User: What is the target?

Expert: It is an Arthrobacter protein of the nuclear transport factor 2 family, possibly just one domain of it.

User: I have its sequence and that of a 122-residue nanobody.

Target: MIVRPSPAVVVSAYWAARERGDETAARELLAEDLEWTVVGRHAAVVGTYRGPDQFFNQLVAGNAAVFQPGTAQSRILGIFEDAQQNTVVTHTRKTARTRTGLHFDNEIVTIMTIAHGRIRICREFMDLAEVNRTFGANPPLDPTATGSPAAPVPERKTT

Starting nanobody: QVQLQESGGGLVQAGGSLRLSCAAAGRTDRIFKVGWFRQAPGKEREFVGTMYVVDGSTYYADSVKGRFIISRDNAKNTVYLQMNSLKPEDTAVYYCAAQLYYTSSREEYDYWGQGTQVTVSS

Which site are we looking at?

Expert: It spans the target's N-terminal loop, a helical surface including V9, S12, A16 and R20, and strand residues between S74 and F80. Numbering is sequential along each chain, with no antibody scheme. All structures and binding outcomes here are computed, not measured. Each step edits the template, meaning the best nanobody so far, and is compared with it.

User: The first step is Y101L in CDR3. The starting nanobody has no reliable placement on the target, so Y101 has no known partners. Does the variant lose predicted affinity?

Expert: Yes, predicted affinity is lost. Leucine gives up the ring and hydroxyl, but this variant's placement is also uncertain, so contacts cannot explain the loss.

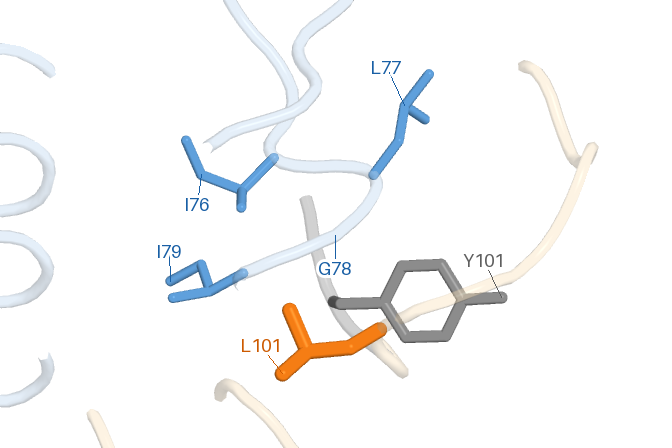
Y101L near target I76 to I79, with the old binder overlaid on the new pose, the old side chain gray, the new one orange and target residues blue. These views use one predicted model apiece and draw its polar contacts as dashes; the discussion ignores those that don't recur across predictions.

User: Next, F32Y in CDR1 and Y102W in CDR3 enlarge aromatic residues with no established contacts. Is the pair predicted to be harmful or helpful?

Expert: Harmful, apparently. No dependable pose emerges, and neither edit can be singled out.

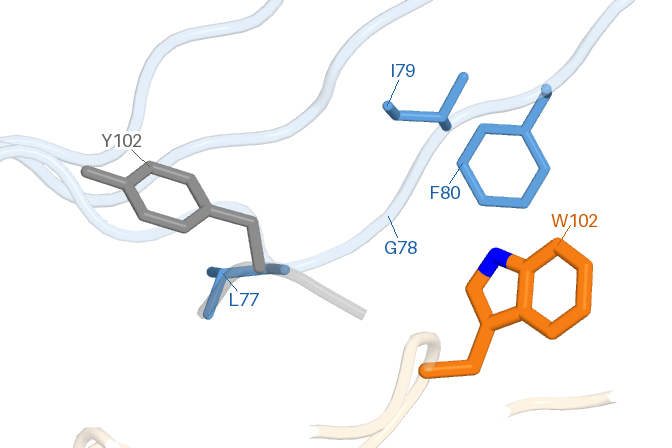
Y102W near target L77 to F80, with the old binder overlaid on the new pose.

User: Should F32Y alone, on the same unplaced template, be considered a predicted gain-of-binding variant?

Expert: No, it loses predicted binding. An added hydroxyl is enough to set the design back, though no trustworthy contacts show why.

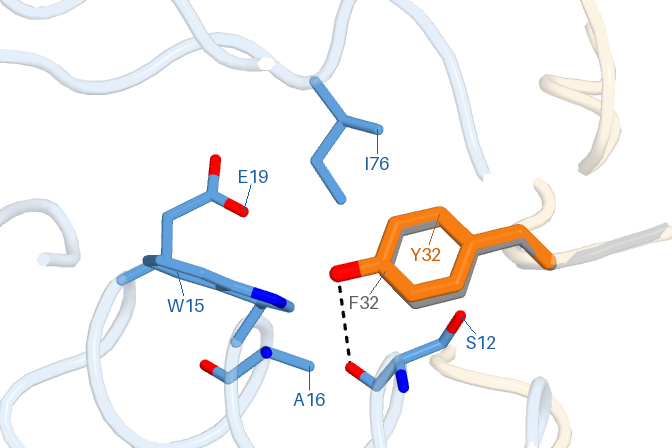
F32Y near target S12, W15, A16 and E19, with the old binder overlaid on the new pose.

User: F32S removes that ring, while S105W adds one in CDR3. Neither old residue has a defined partner. Does modelled affinity drop?

Expert: Yes, it drops. The binding geometry stays unresolved, and either edit could be responsible.

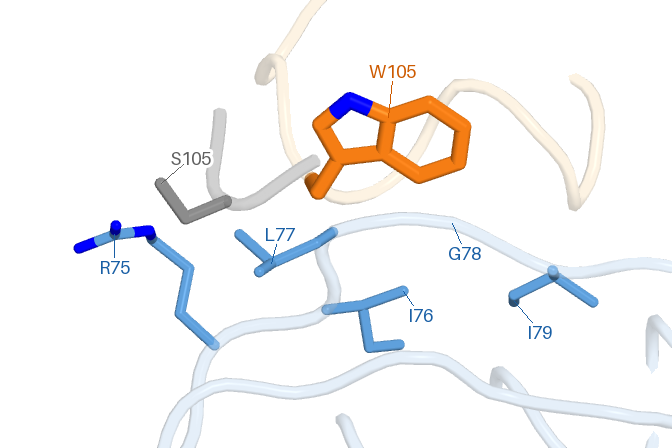
S105W beside target R75 to I79.

User: V54T makes a CDR2 position more polar, and S105I makes a CDR3 position greasier, again without known contacts. Do the predictions find this harmful or helpful?

Expert: Harmful, it seems. The nanobody still finds no convincing position, leaving the cause open.

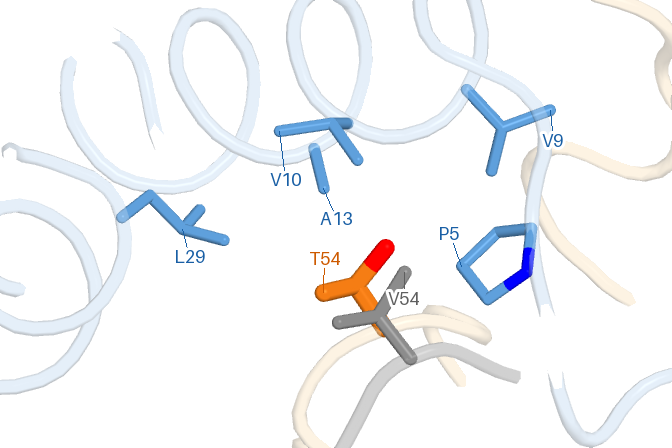
V54T beside target P5, V9, V10 and A13.

User: I31V shortens a CDR1 side chain and comes with Y102W, both at positions with unknown partners. Should we expect a gain of binding?

Expert: No, a loss is expected. Both variants containing Y102W fare worse, but each has another edit and neither docks reliably, so tryptophan's role is unclear.

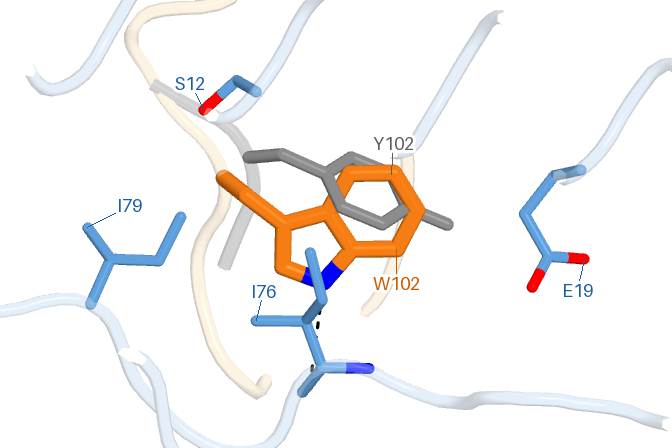
Y102W beside target S12, E19, I76 and I79.

User: F32Q swaps the ring for an amide, and S104V removes a CDR3 hydroxyl. Their old contacts are undefined too. Is predicted affinity lost?

Expert: Yes, it is lost, with no credible interface to account for it.

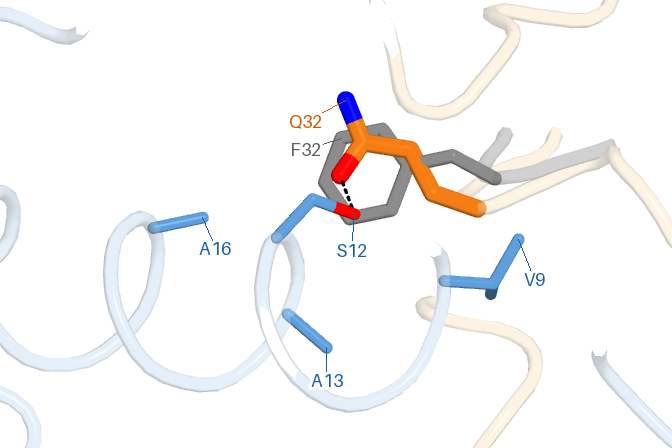
F32Q beside target V9, S12, A13 and A16.

User: R30G in CDR1 and Y52S in CDR2 strip away large side chains with no assigned partners. Harmful or helpful in the model?

Expert: Harmful, apparently. Glycine can loosen a loop, but with placement still uncertain, that is only a guess. The starting nanobody remains the template.

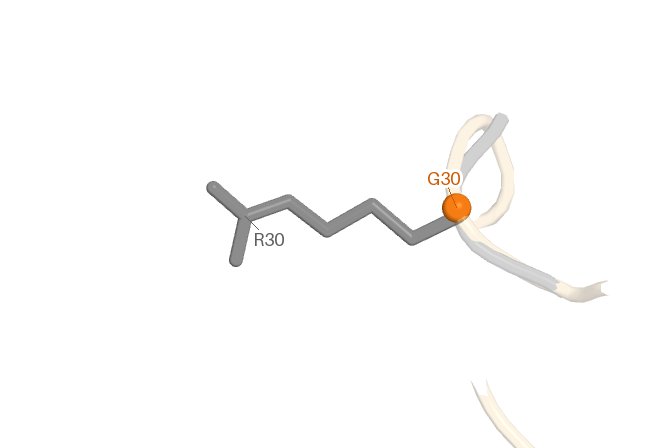
R30G, with the old binder overlaid on the new pose and no target residue close enough to draw.

User: S57R puts a long, positive side chain in CDR2, where serine has no known contact. Should it count as a predicted gain-of-binding variant?

Expert: Yes, it gains predicted binding, and a credible pose appears. The binder's R57 forms salt bridges with the target's D22 and E28 and rests against its A25. Pairing with those acids probably helps settle the nanobody, despite the like charge of the target's R20 nearby. S57R enters the template.

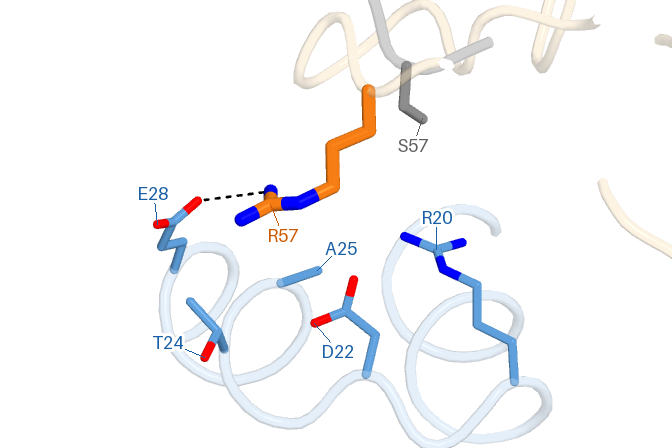
S57R among target R20, D22, A25 and E28.

User: In this template, the binder's S105 lies against the target's R75. Does S105N lose modelled affinity?

Expert: No, modelled affinity is about preserved. Asparagine makes no lasting contact with the target, suggesting that serine's contact contributes little. The template is unchanged.

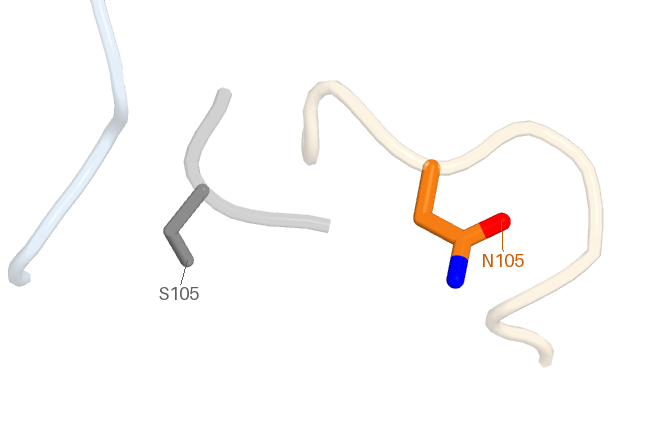
S105N, with the old binder overlaid on the new pose and no target residue close enough to draw.

User: Now take F32W with D55F. The binder's F32 sits on the target's S12, A13 and A16, while D55 in CDR2 grazes its R20 and A25. Is the pair predicted to harm or help?

Expert: It appears very harmful, and the pose becomes unreliable. Tryptophan may be too bulky for that helix face, or losing a negative charge near the target's R20 may hurt. This step cannot separate the two.

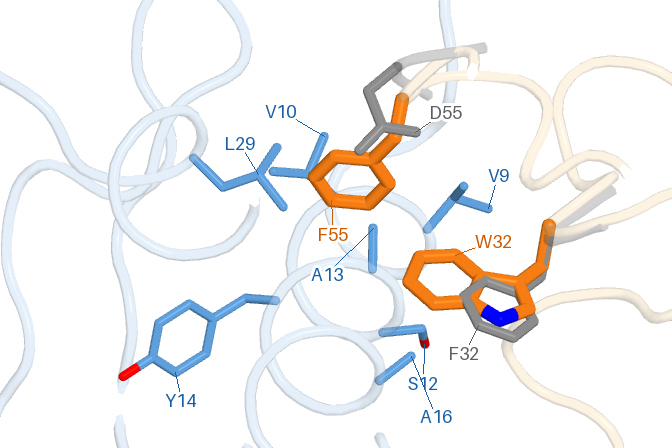
D55F and F32W near target V9, S12, A13 and A16, with the variant overlaid on the earlier pose.

User: T28 in the binder's CDR1 has no persistent partner. Is T28I a gain-of-binding variant in the predictions?

Expert: No, predicted binding is neutral. Isoleucine does not engage the target either, which probably explains the indifference. Elsewhere, the binder's S104 loses its hydrogen bond to the backbone of target S74, at little apparent cost. The edit is not kept.

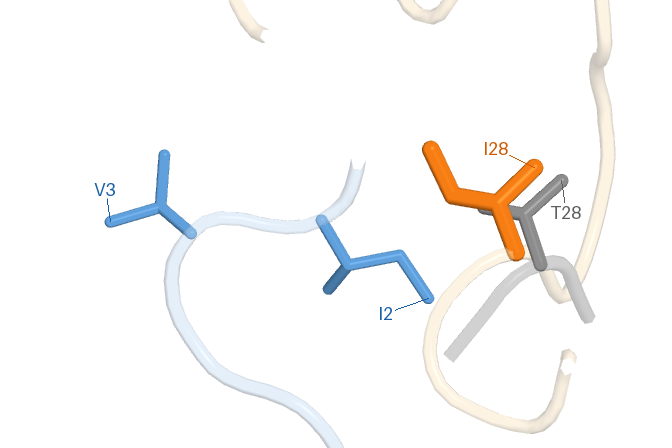
T28I near target I2 and V3.

User: The binder's I31 brushes the target's V9, and its Y101 leans on the target's A8 and V9. Does I31L with Y101L lose predicted affinity?

Expert: Yes, the predicted loss is large, and the nanobody no longer has a dependable placement. Y101L also fares worse alone in the starting nanobody, so leucine may suit that position poorly, but I31L could contribute.

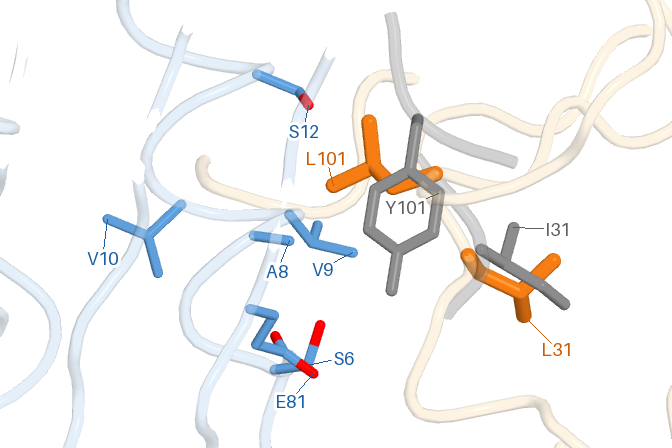
Y101L and I31L near target S6, A8, V9 and S12, with the variant overlaid on the earlier pose.

User: The binder's S104 hydrogen bonds to the backbone of target S74 and I76, while D110 in CDR3 has no regular contact. Is S104F with D110G harmful or helpful, as modelled?

Expert: Neither, apparently. The binder's F104 lies against the target's S12, A16 and I76, and G110 makes no lasting contact. The binder's Y102 loses its backbone hydrogen bond to target S12. New packing may roughly offset the lost hydrogen bonds. The template stays.

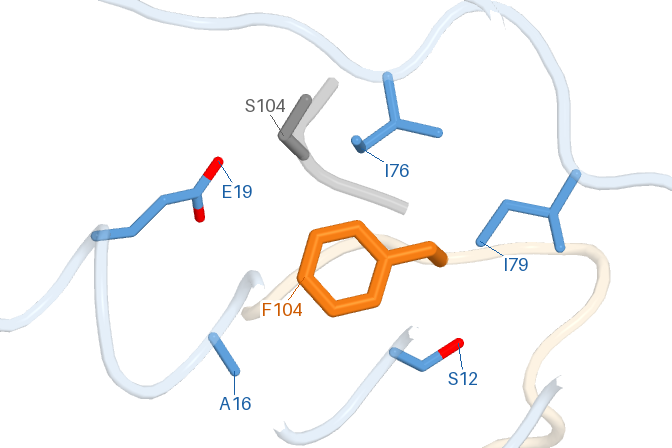
S104F near target S12, A16, E19 and I76, with the old binder overlaid on the new pose.

User: The binder's R30 just reaches the target's S6 and V9, and Q99 in CDR3 has no stable partner. Should R30G with Q99D be expected to gain binding?

Expert: No, it loses predicted binding, and the pose turns uncertain. Such light contacts hardly explain that, though either edit might disturb a loop's shape.

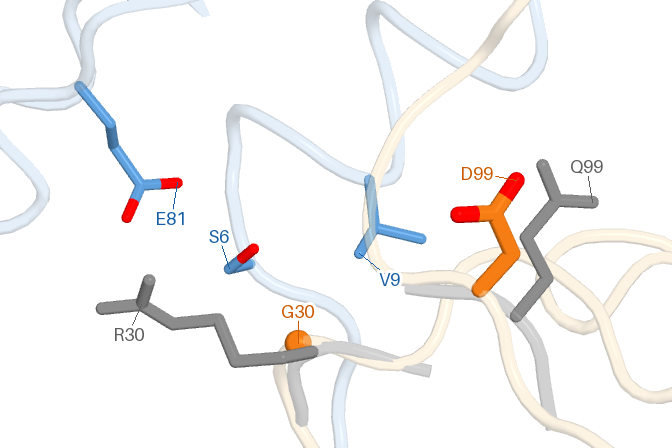
R30G and Q99D near target S6, V9 and E81.

User: Y101K comes with S105N. The binder's Y101 rests on the target's A8 and V9, and S105 on its R75. Does predicted affinity fall?

Expert: No, it rises. The binder's K101 hydrogen bonds to the backbone of target I79, while N105 only skims target R75. Elsewhere, the binder's F32 adds contact with target V9, and its framework N74 forms a backbone-to-backbone hydrogen bond with target M1.

Since S105N alone is neutral on this same template, lysine is the likelier cause. Its flexible chain can bring a hydrogen bond donor to the strand, something leucine's side chain lacks. Both edits join the template.

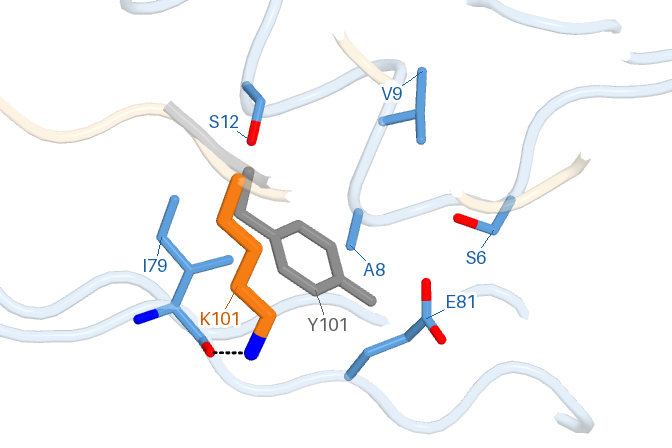
Y101K among target A8, V9, I79 and E81.

User: R57L and Y59Q both change CDR2. The binder's R57 pairs with target D22 and E28, touches A25 and sits near the positive R20. Its Y59 hydrogen bonds to target R20 and D22 and lies against R20. Harmful or helpful in the predictions?

Expert: Helpful, apparently. The binder's L57 rests on target R20, and Q59 has no lasting contact. The binder's D55 gains a salt bridge with that arginine and escapes the like charge of target E28. Meanwhile, the binder's Y52 leaves target R20, and its V54 leaves target V9.

Better charge pairing around the target's R20 may outweigh these losses. Arginine at binder position 57 improves on serine, but its salt bridges seem dispensable. Neither edit is isolated, and both enter the template.

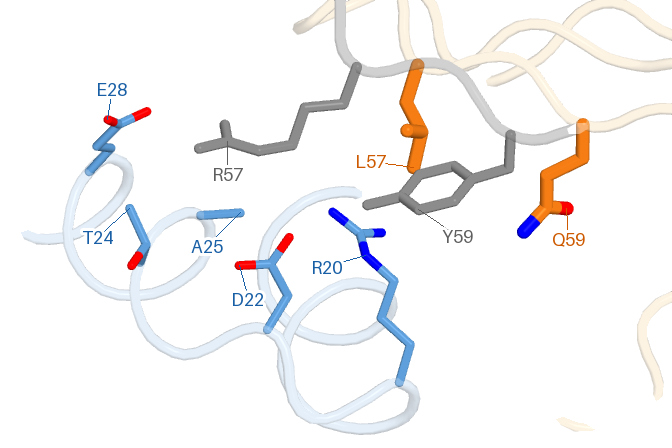
R57L and Y59Q near target R20, D22, A25 and E28.

User: The binder's F32 now covers the target's V9, S12, A13 and A16. Should F32L be considered a predicted gain-of-binding variant?

Expert: No, predicted binding falls sharply. Leucine keeps target S12 and A13 but loses V9 and A16, and the binder's framework N77 loses contact with target M1. A flat phenyl ring probably spans these small helix residues better than a branched chain. The edit is dropped.

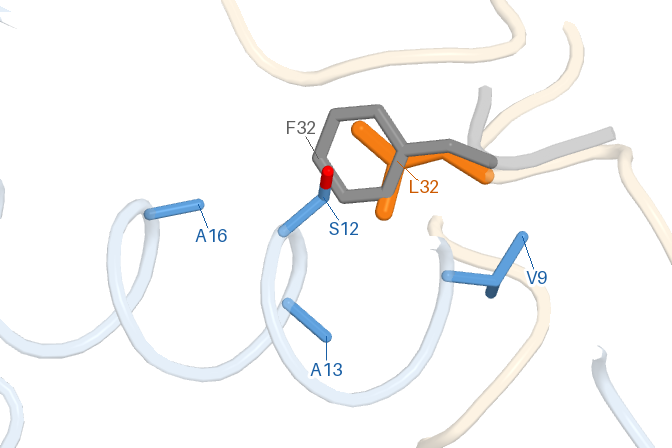
F32L against target V9, S12, A13 and A16.

User: Which design is best overall?

Expert: It carries S57L, Y59Q, Y101K and S105N. Its predicted binding is far better than the start's, with moderate confidence in the interface.

Final nanobody: QVQLQESGGGLVQAGGSLRLSCAAAGRTDRIFKVGWFRQAPGKEREFVGTMYVVDGLTQYADSVKGRFIISRDNAKNTVYLQMNSLKPEDTAVYYCAAQLKYTSNREEYDYWGQGTQVTVSS

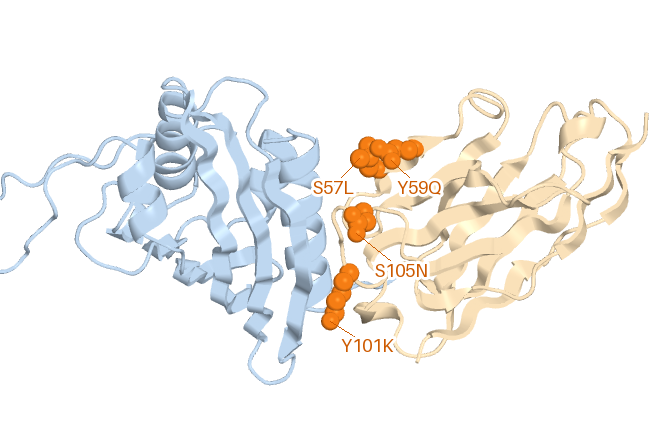
The final complex, with the target pale blue, the binder pale orange and side chains that differ from the start as orange spheres.

User: What does this target want from a binder?

Expert: The predictions favor phenylalanine at binder position 32, across the target's V9, S12, A13 and A16. In CDR2, they favor an acidic D55 and a nonpolar L57 meeting the target's R20. In CDR3, they favor a long donor, K101, reaching the backbone of target I79.

The binder's Y102 lies along the target's S12, W15, A16, E19 and I76, and both it and the binder's S104 hydrogen bond to target E19. The binder's A24, I31, V53, N74, N77 and V79 surround target M1, although no edit tests that pocket alone.

Binder positions 28 and 105 tolerate isoleucine and asparagine respectively. The predictions argue against leucine at 101 and, less clearly, glycine at 30 or tryptophan at 102, which appear only in paired edits. Above all, they favor keeping F32, since every variant that replaces it fares worse.